# Mutating a nanobody against a Rap1a immunity protein domain

The target was a Rap1a immunity protein domain-containing protein from Paracoccaceae.

Target sequence: MKYQLAMALTFACSAASADNLSGNELLSICEANGDLAKAGFCLGYVTGVIEGMKWGAASPLLMTGTDASEAERISSVVLGFCSPDSATLGQFVDVVTLHLRNHPADRHGSARLLTQAALRDAFPCSQ

Starting nanobody (numbered sequentially, not by an antibody scheme): QVQLVESGGGLVQAGGSLRLSCAASGFTFSIVYMYWYRQAPGKEREWVAAINSDTGDTRYADSVKGRFTISRDNAKNTVYLQMNSLKPEDTAVYYCNVLSRGRGFSLKSYWGQGTQVTVSA

In silico complex, binder last:
């Protein structure tokens, strides 16, 4: 019993590959709610993509003396989405999952780019 | 409760050195960047130096390059500014600024109260 659980957790952790993940594959993974490994992958993928986008956009500005609030503002404009500070990680997963369901014609494309598109639609930057 | 406490300021003659410290405490999320800023009388606050908390990568304003060194001790959540070859133009209140992660993938900025540095001719 202990070995089966440890092997399953180890296998699930080592099987992750984000290269060329499609929206179809991400949706299938995120909708497998009874599967702890797939639920973990879904949350990790969505949060990792969002964090990577925000950090990648802000980091060059933050290292050149740009004020932190100005760097965050410019980064949000570049990325095209302005999420509220109170939004939960689960809420971001829900936003991405709903977007994938509602855009079947696009799901063959990159899950990374569809994640950004989902956030742009759900959290537009007013003004 | 987040606290930033600067120390190490004082009066020094031109050509001298000072080492500033900023101890950070009370953060619930990870610190990403640490900075020094300064504000001279009648001037706007200006950026002096930055350090990436994770990589240790540093950047400096042109006016202090080669004279000032920013460093950090992650175990103590403390950032330092070693100031060498000080000039009267370096006279200012020096502020510590720390960026941490926040909720919703935001960045949160925190400021210390400042420490006075006075460089006499």
């Amino acid at each position: 019993m202990k070995y089966q659980l440890a092997m399953a957790l180890t296998f699930a952790c080592s099987a992750a590959s984000a290269d060329n993940l499609s929206g179809n594959e991400l949706l299938s993974i995120c909708e497998a709610n009874g599967d702890l490994a797939k639920a973990g992958f879904c949350l990790g993928y969505v949060t990792g993509v969002i964090e990577g986008m925000k950090w990648g956009a802000a980091s060059p500005l933050l290292m050149t003396g740009t004020d932190a609030s100005e760097a965050e503002r410019i980064s949000s404009v570049v990325l095209g989405f302005c999420s509220p500070d109170s939004a939960t990680l689960g809420q971001f997963v829900d936003v991405v999952t709903l977007h994938l369901r509602n855009h079947p014609a696009d799901r063959h494309g990159s899950a990374r780019l569809l994640t950004q598109a989902a956030l742009r639609d759900a959290f537009p930057c007013s003004q | 409760q987040v606290q930033l406490v600067e120390s190490g300021g004082g009066l020094v003659q031109a050509g001298g050195s000072l080492r500033l410290s900023c101890a950070a405490s009370g953060f619930t999320f990870s610190i990403v960047y640490m900075y020094w800023y300064r504000q001279a009388p009648g001037k706007e606050r200006e950026w002096v130096a930055a350090i990436n908390s994770d990589t240790g990568d540093t950047r400096y304003a042109d006016s202090v390059k080669g004279r000032f060194t920013i460093s950090r001790d992650n175990a103590k959540n403390t950032v330092y500014l070693q100031m060498n070859s000080l000039k009267p133009e370096d006279t200012a209140v020096y502020y510590c600024n720390v960026l941490s992660r926040g909720r919703g993938f935001s960045l949160k900025s925190y400021w210390g109260q400042g420490t006075q540095v006075t460089v006499s001719a």

All structures and binding outcomes here were computational predictions, and none was measured.

## Round 1: p.Ser106Gly

The binder's CDR3 Ser106, which grazed the target's Glu72 and Asp85, became glycine. The variant was predicted to bind worse than the starting design, which remained the reference. It could not be placed reliably on the target, perhaps because glycine loosened the loop.

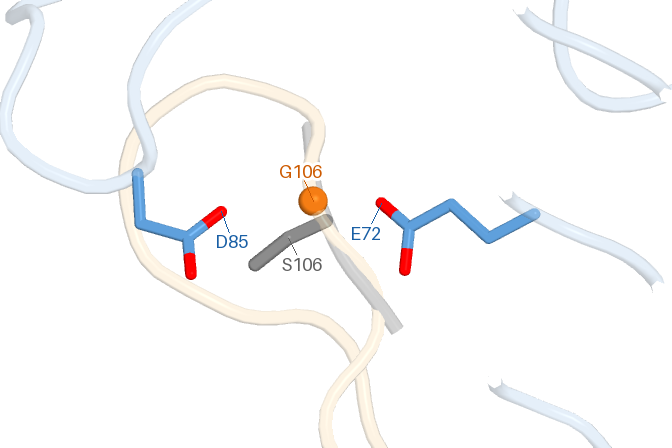
p.Ser106Gly near target Glu72 and Asp85, with the old side chain gray, the new orange and target residues blue. Dashes in these pictures mark polar contacts in a single prediction; the text goes by what most predictions agree on, which may be fewer bonds.

## Round 2: p.Asp57Gln and p.Ser106Asp

Ser106 became aspartate, while CDR2 Asp57, which brushed target Met63, became glutamine. Predicted affinity fell, and the reference stood. Again no dependable pose emerged. Asp106 may have been repelled by the target's acidic Glu72 and Asp85, though neither mutation was tested alone.

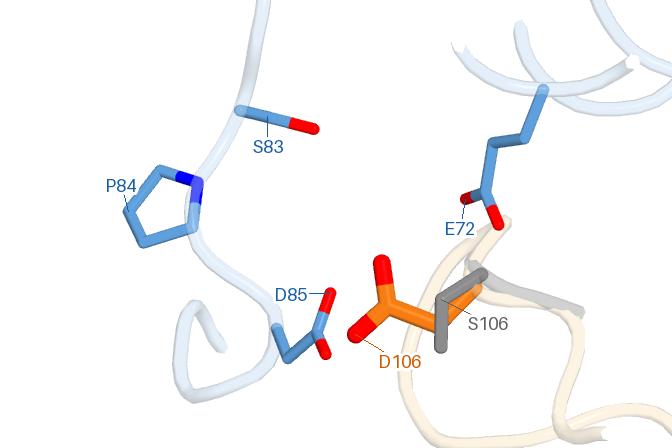
p.Ser106Asp laid onto the earlier design's pose, near target Glu72 and Asp85.

## Round 3: p.Phe105Gly

Glycine replaced CDR3 Phe105, which nestled among target Thr47, Ile50, Glu51, Lys54, Leu89 and Phe92. The computed verdict was destabilizing for binding, so the mutation was dropped. The pose became uncertain, probably because removing the ring emptied a largely hydrophobic pocket.

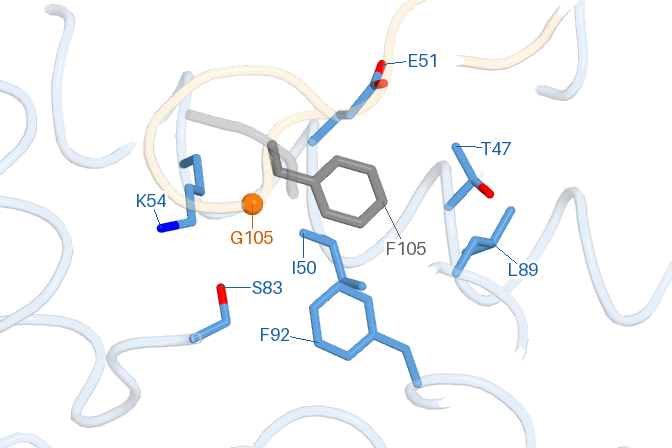
p.Phe105Gly among target Ile50, Leu89 and Phe92.

## Round 4: p.Tyr33Phe and p.Gly104Leu

CDR1 Tyr33 lay against target Trp55, Leu62 and Met63 and hydrogen-bonded to Ser59; CDR3 Gly104 skimmed the target around Asp85. With phenylalanine and leucine in their places, modelled binding was about the same, and neither was kept. Phe33 retained only Leu62 and Met63, while Leu104 reached target Leu89, so a loss and a gain may have cancelled.

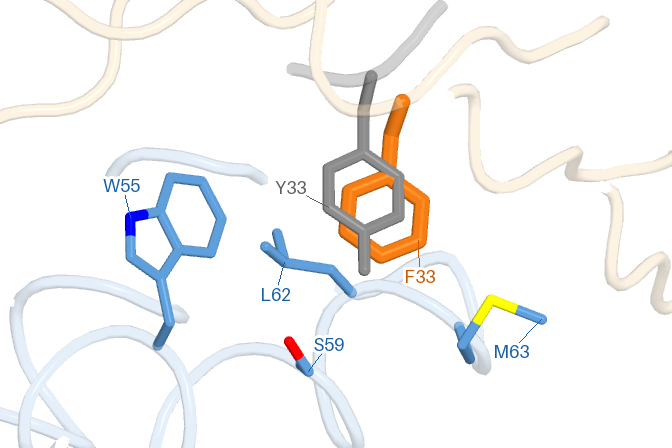
p.Tyr33Phe beside target Trp55, Ser59, Leu62 and Met63.

## Round 5: p.Arg101Leu and p.Ser106Lys

CDR3 Arg101, salt-bridged to target Glu51, became leucine, and the lightly engaged Ser106 became lysine. A large gain in affinity was predicted, making this the reference.

Leu101 rested against target Glu51, Lys54 and Trp55. Lys106 lay along target Glu72, hydrogen-bonded to the Ser83 backbone and formed a salt bridge with Asp85. Nonpolar packing and charge complementarity plausibly both helped, but their shares were not separated.

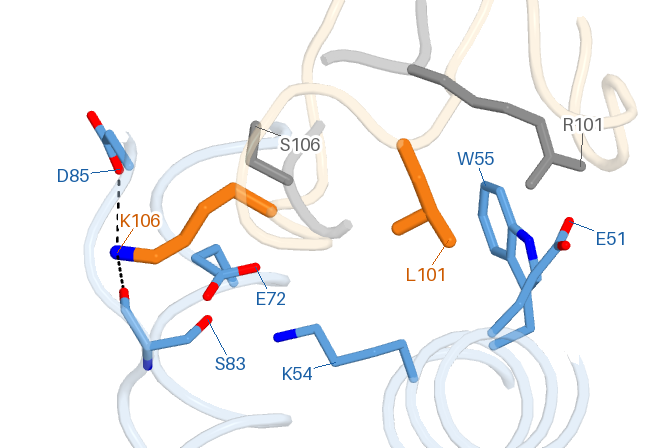
p.Arg101Leu and p.Ser106Lys with target Glu51, Trp55, Glu72 and Asp85.

## Round 6: p.Ser100Gly

CDR3 Ser100, in glancing contact with target Trp55, became glycine. The change was computed to stabilize binding and joined the reference. Gly100 remained peripheral, but binder Phe105 gained contact with target Glu51 and binder Leu107 with Ala58, while CDR1 released Glu51. Glycine may have let the loop settle differently.

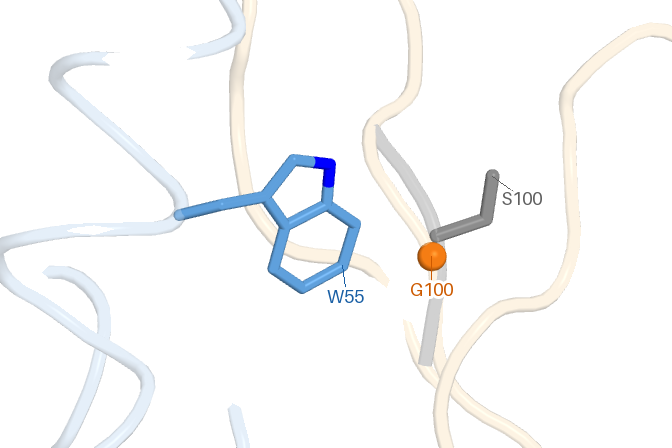
p.Ser100Gly next to target Trp55.

## Round 7: p.Val32Ile and p.Arg59His

CDR1 Val32, against target Trp55, became isoleucine; CDR2 Arg59, against target Met63, became histidine. The pair was predicted to bind far worse and was discarded. Ile32 still met Trp55, but His59 had no steady partner, and binder Tyr35 and Ala50 lost target Leu62 and Met63, respectively. The shorter histidine may have left that patch unsupported.

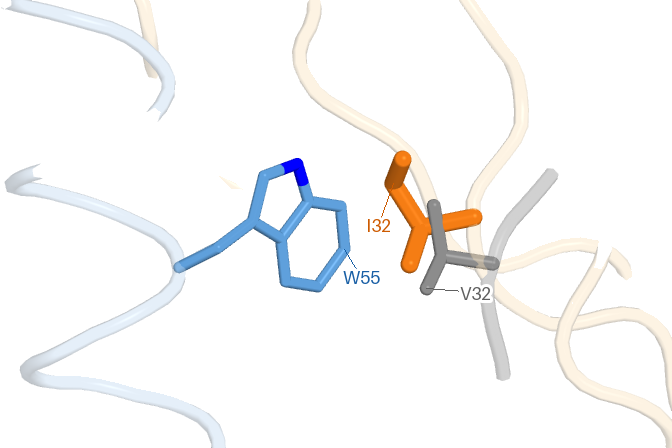
p.Val32Ile against target Trp55.

## Round 8: p.Asp57Met and p.Phe105Tyr

Asp57, at the fringe of target Met63, became methionine, and the pocket-filling Phe105 became tyrosine. Expected affinity dropped sharply, leaving the reference unchanged. No trustworthy pose was found. Burying a hydroxyl among hydrophobic residues could have been costly, although Met57 might also have contributed.

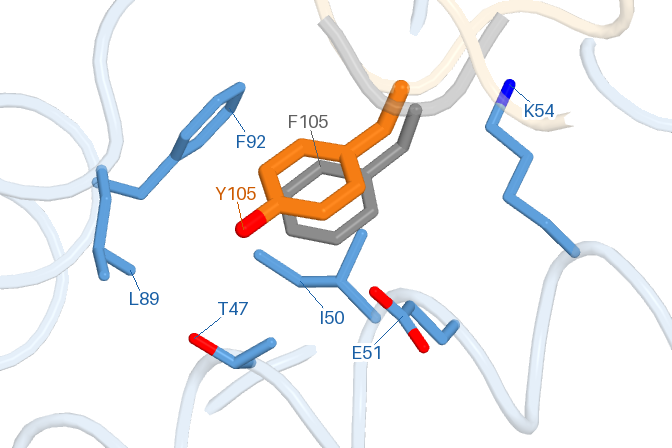
p.Phe105Tyr among target Ile50, Leu89 and Phe92.

## Round 9: p.Ser109Ala

CDR3 Ser109, which just reached target Ala68, became alanine. The prediction was roughly neutral for binding, and serine stayed. Ala109 was equally marginal, suggesting that the hydroxyl mattered little here, and binder Arg103 gained a hydrogen bond to the target's Ser86 backbone without evident benefit.

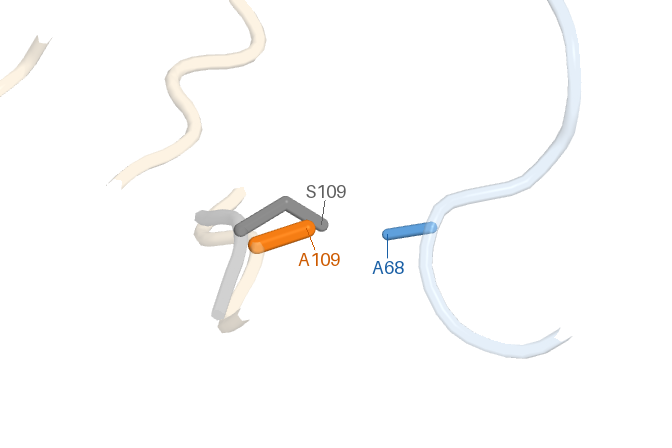
p.Ser109Ala near target Ala68.

## Round 10: p.Leu101Phe and p.Gly104Glu

Leu101, against target Glu51, Lys54 and Trp55, became phenylalanine. Gly104, whose backbone hydrogen-bonded to target Ser83, became glutamate. The modelled variant bound much worse and was set aside.

Both positions kept their partners, but Glu104 pressed against target Asp85, bringing like charges together. Binder Tyr33 lost target Leu62 and Met63, and binder Tyr35 lost its hydrogen bond. Repulsion or the bulkier ring may have shifted the nanobody.

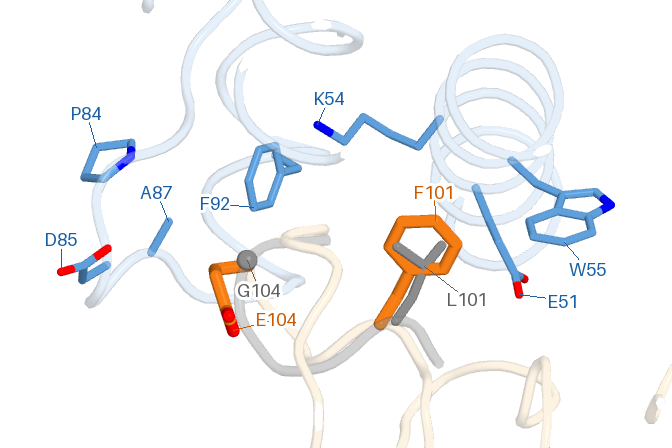
p.Leu101Phe and p.Gly104Glu with target Glu51, Lys54, Trp55 and Asp85.

## Round 11: p.Tyr35Trp and p.Phe105Leu

CDR1 Tyr35, which touched target Leu62 and hydrogen-bonded to its backbone, became tryptophan, while Phe105 in the pocket became leucine. A large loss of affinity was predicted, and the reference held. Trp35 made no lasting contact; Leu105 kept target Ile50, Leu89 and Phe92 but missed Thr47 and Glu51. Both sites probably suffered.

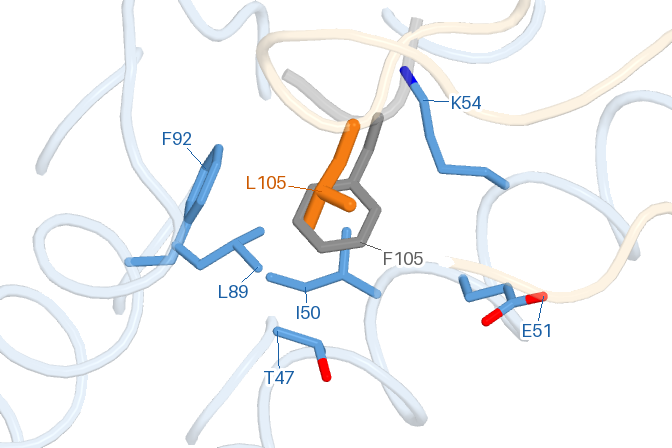
p.Phe105Leu among target Thr47, Ile50, Leu89 and Phe92.

## Round 12: p.Asn97Glu and p.Leu107Phe

CDR3 Asn97, without a steady partner, became glutamate. Leu107, against target Trp55, Ala58, Ala71 and Glu72, became phenylalanine. Together they were computed to stabilize binding and formed the new reference.

Phe107 additionally reached target Lys54 and Ala68, and Glu97 approached target Thr66, Asp67 and Ala68. Binder Tyr35 met target Gly65, and binder Tyr37 hydrogen-bonded to the Thr66 backbone. Broader coverage may explain the gain.

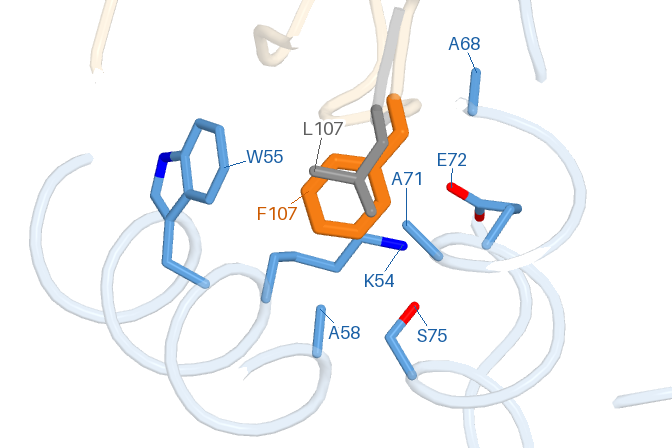
p.Leu107Phe with target Lys54, Trp55, Ala58, Ala68 and Ala71.

## Round 13: p.Phe105Tyr and p.Ser109Tyr

Tyrosines replaced Phe105 in the pocket and Ser109, now hydrogen-bonded to the target's Ala68 backbone. Predicted binding was far worse, so neither was retained. Tyr105 lost target Thr47, Tyr109 leaned on target Asp67 and Ala68, and binder Tyr37 lost its hydrogen bond. As in round 8, the pocket may have disfavored the hydroxyl, but a second mutation confounded the comparison.

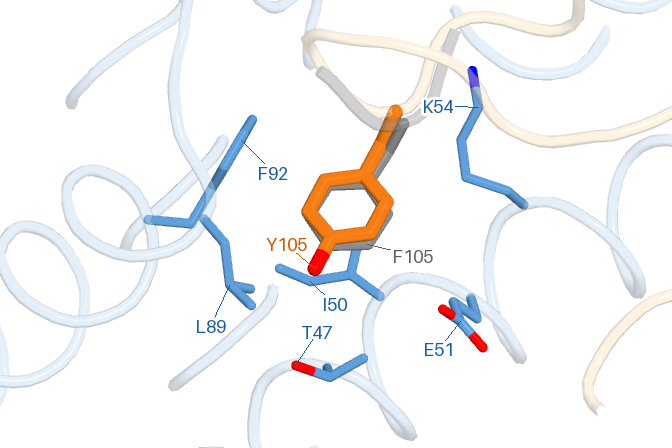
p.Phe105Tyr with target Thr47, Ile50, Leu89 and Phe92.

## Round 14: p.Leu99Ile and p.Phe107Tyr

CDR3 Leu99, touching target Trp55 and Ala68, became isoleucine; Phe107, spanning the target's helical surface around Trp55 and Ala71, became tyrosine. The variant was expected to lose affinity and was not adopted.

Ile99 added target Leu62, and Tyr107 added target Ser75 and a hydrogen bond to the Lys54 backbone. However, binder Tyr37 and Ser109 lost their hydrogen bonds, possibly outweighing those gains.

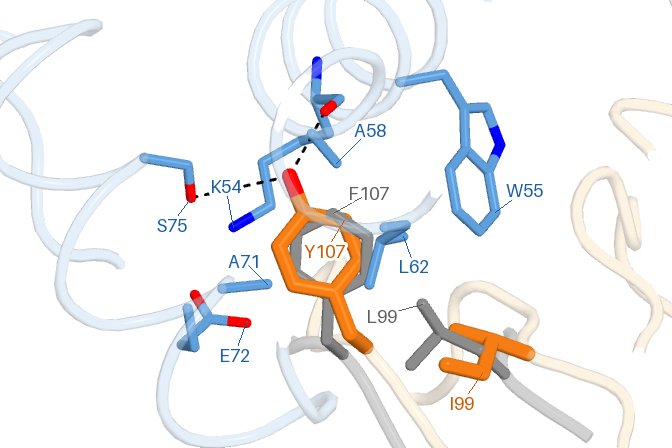
p.Leu99Ile and p.Phe107Tyr with target Lys54, Trp55, Leu62 and Ser75.

## Round 15: p.Lys108Arg

CDR3 Lys108, by now only skirting target Ala68, became arginine. The computed effect on binding was about neutral, and lysine remained. Arg108 weakly contacted target Ala68 and Asp85, consistent with a charge-preserving swap at the interface's edge.

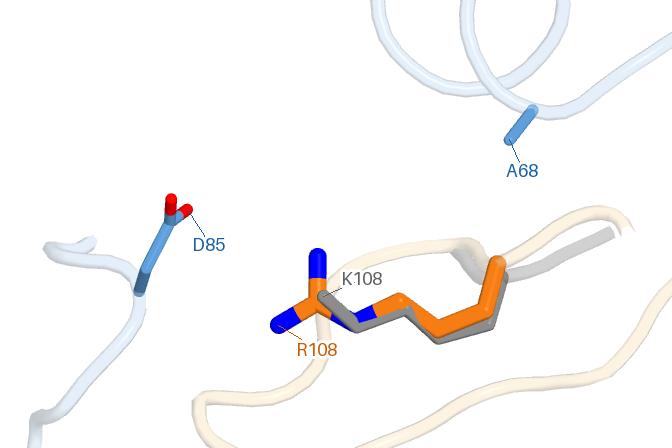
p.Lys108Arg near target Ala68 and Asp85.

## Round 16: p.Glu97Asn and p.Phe107Ile

Glu97, loosely beside target Thr66, Asp67 and Ala68, reverted to asparagine, while Phe107 on the helical surface became isoleucine. The variant was predicted to bind worse, and the reference stayed.

Asn97 hydrogen-bonded to target Thr66, but Ile107 missed target Ala58, and binder Lys106 lost a salt bridge it had formed with target Glu72. Either the reversion or isoleucine's branched shape could have been responsible.

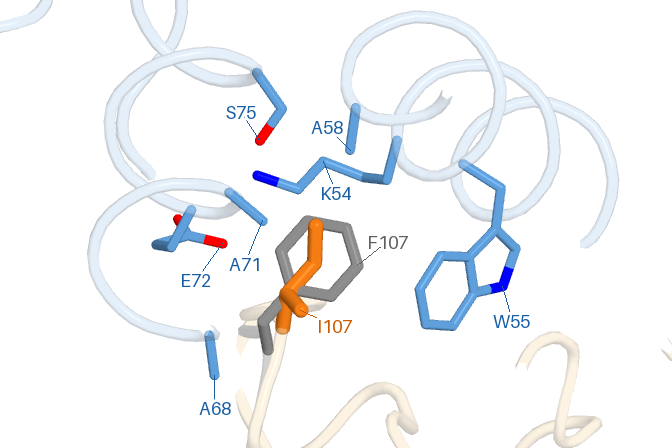
p.Phe107Ile with target Trp55, Ala58, Ala71 and Glu72.

## Round 17: p.Leu99Asn and p.Phe107Leu

Leu99, against target Trp55 and Ala68, became asparagine, and Phe107, on the same surface, returned to leucine. Modelled affinity fell steeply, and the pair was rejected.

Asn99 traded target Ala68 for Leu62, Leu107 lacked the ring's contacts with target Lys54 and Ala58, and binder Tyr35 and Tyr37 lost their hydrogen bonds. A polar amide probably suited these nonpolar neighbors poorly.

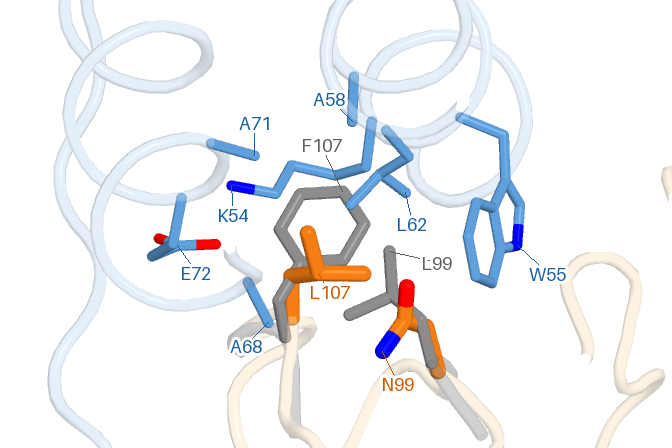
p.Leu99Asn and p.Phe107Leu with target Trp55, Ala58, Leu62 and Ala68.

## Round 18: p.Thr55Gly and p.Phe107Leu

The binder's CDR2 Thr55, which had no persistent target contact, became glycine, while Phe107 again gave up its ring for leucine. The predicted verdict was stabilizing for binding, and this became the reference.

Gly55 made no steady contact either. Leu107 held target Trp55, Ala58, Ala71 and Glu72, and binder Asp57 settled against target Met63, but binder Val32 and Tyr33 left Trp55. These contacts did not explain the gain. Leucine was evidently acceptable at 107, pointing to Asn99 as the likelier liability in round 17.

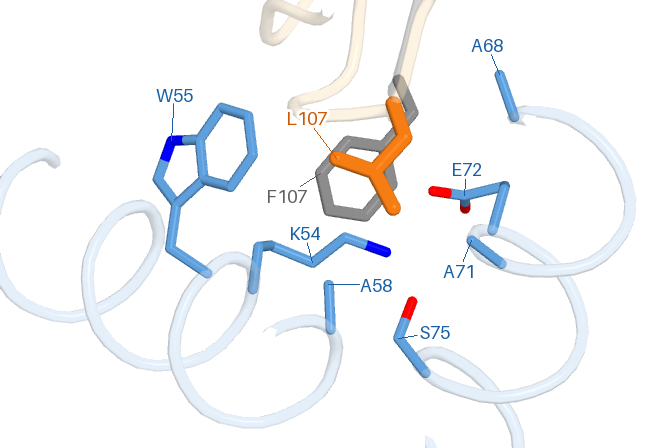
p.Phe107Leu with target Trp55, Ala58, Ala71 and Glu72.

## The final design

Round 18 gave the best design, carrying p.Thr55Gly, p.Asn97Glu, p.Ser100Gly, p.Arg101Leu and p.Ser106Lys. It was predicted to bind far better than the start, with a confidently modelled interface.

Final sequence: QVQLVESGGGLVQAGGSLRLSCAASGFTFSIVYMYWYRQAPGKEREWVAAINSDGGDTRYADSVKGRFTISRDNAKNTVYLQMNSLKPEDTAVYYCEVLGLGRGFKLKSYWGQGTQVTVSA

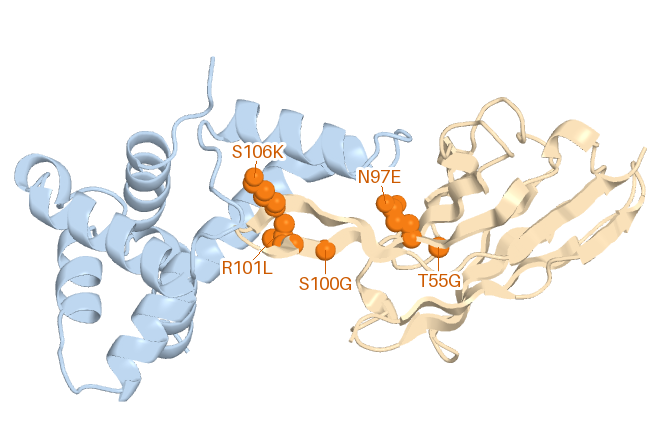
The final complex, with the target pale blue, the binder pale orange and side chains differing from the start as orange spheres.

## What the predictions favored

CDR3 carried most of the interface. The predictions favored binder Phe105 in the pocket of target Thr47, Ile50, Leu89 and Phe92, and Lys106 between the target's acidic Glu72 and Asp85. Around target Trp55, they favored leucines at binder positions 99 and 101, leucine or phenylalanine at 107, and glycine at 100. Binder Tyr33, Tyr35 and Arg59 covered target Leu62 and Met63, with Tyr35 supplying a hydrogen bond. Binder Gly55 and Glu97 accompanied predicted gains but were never isolated.

The clearest changes to avoid were glycine at binder position 105 or 106. Evidence from paired mutations also argued against tyrosine or leucine at 105, acidic residues at 104 or 106 near target Asp85, a polar residue at 99, and replacing Tyr35 or Arg59. Conservative swaps at 108 and 109 made little predicted difference.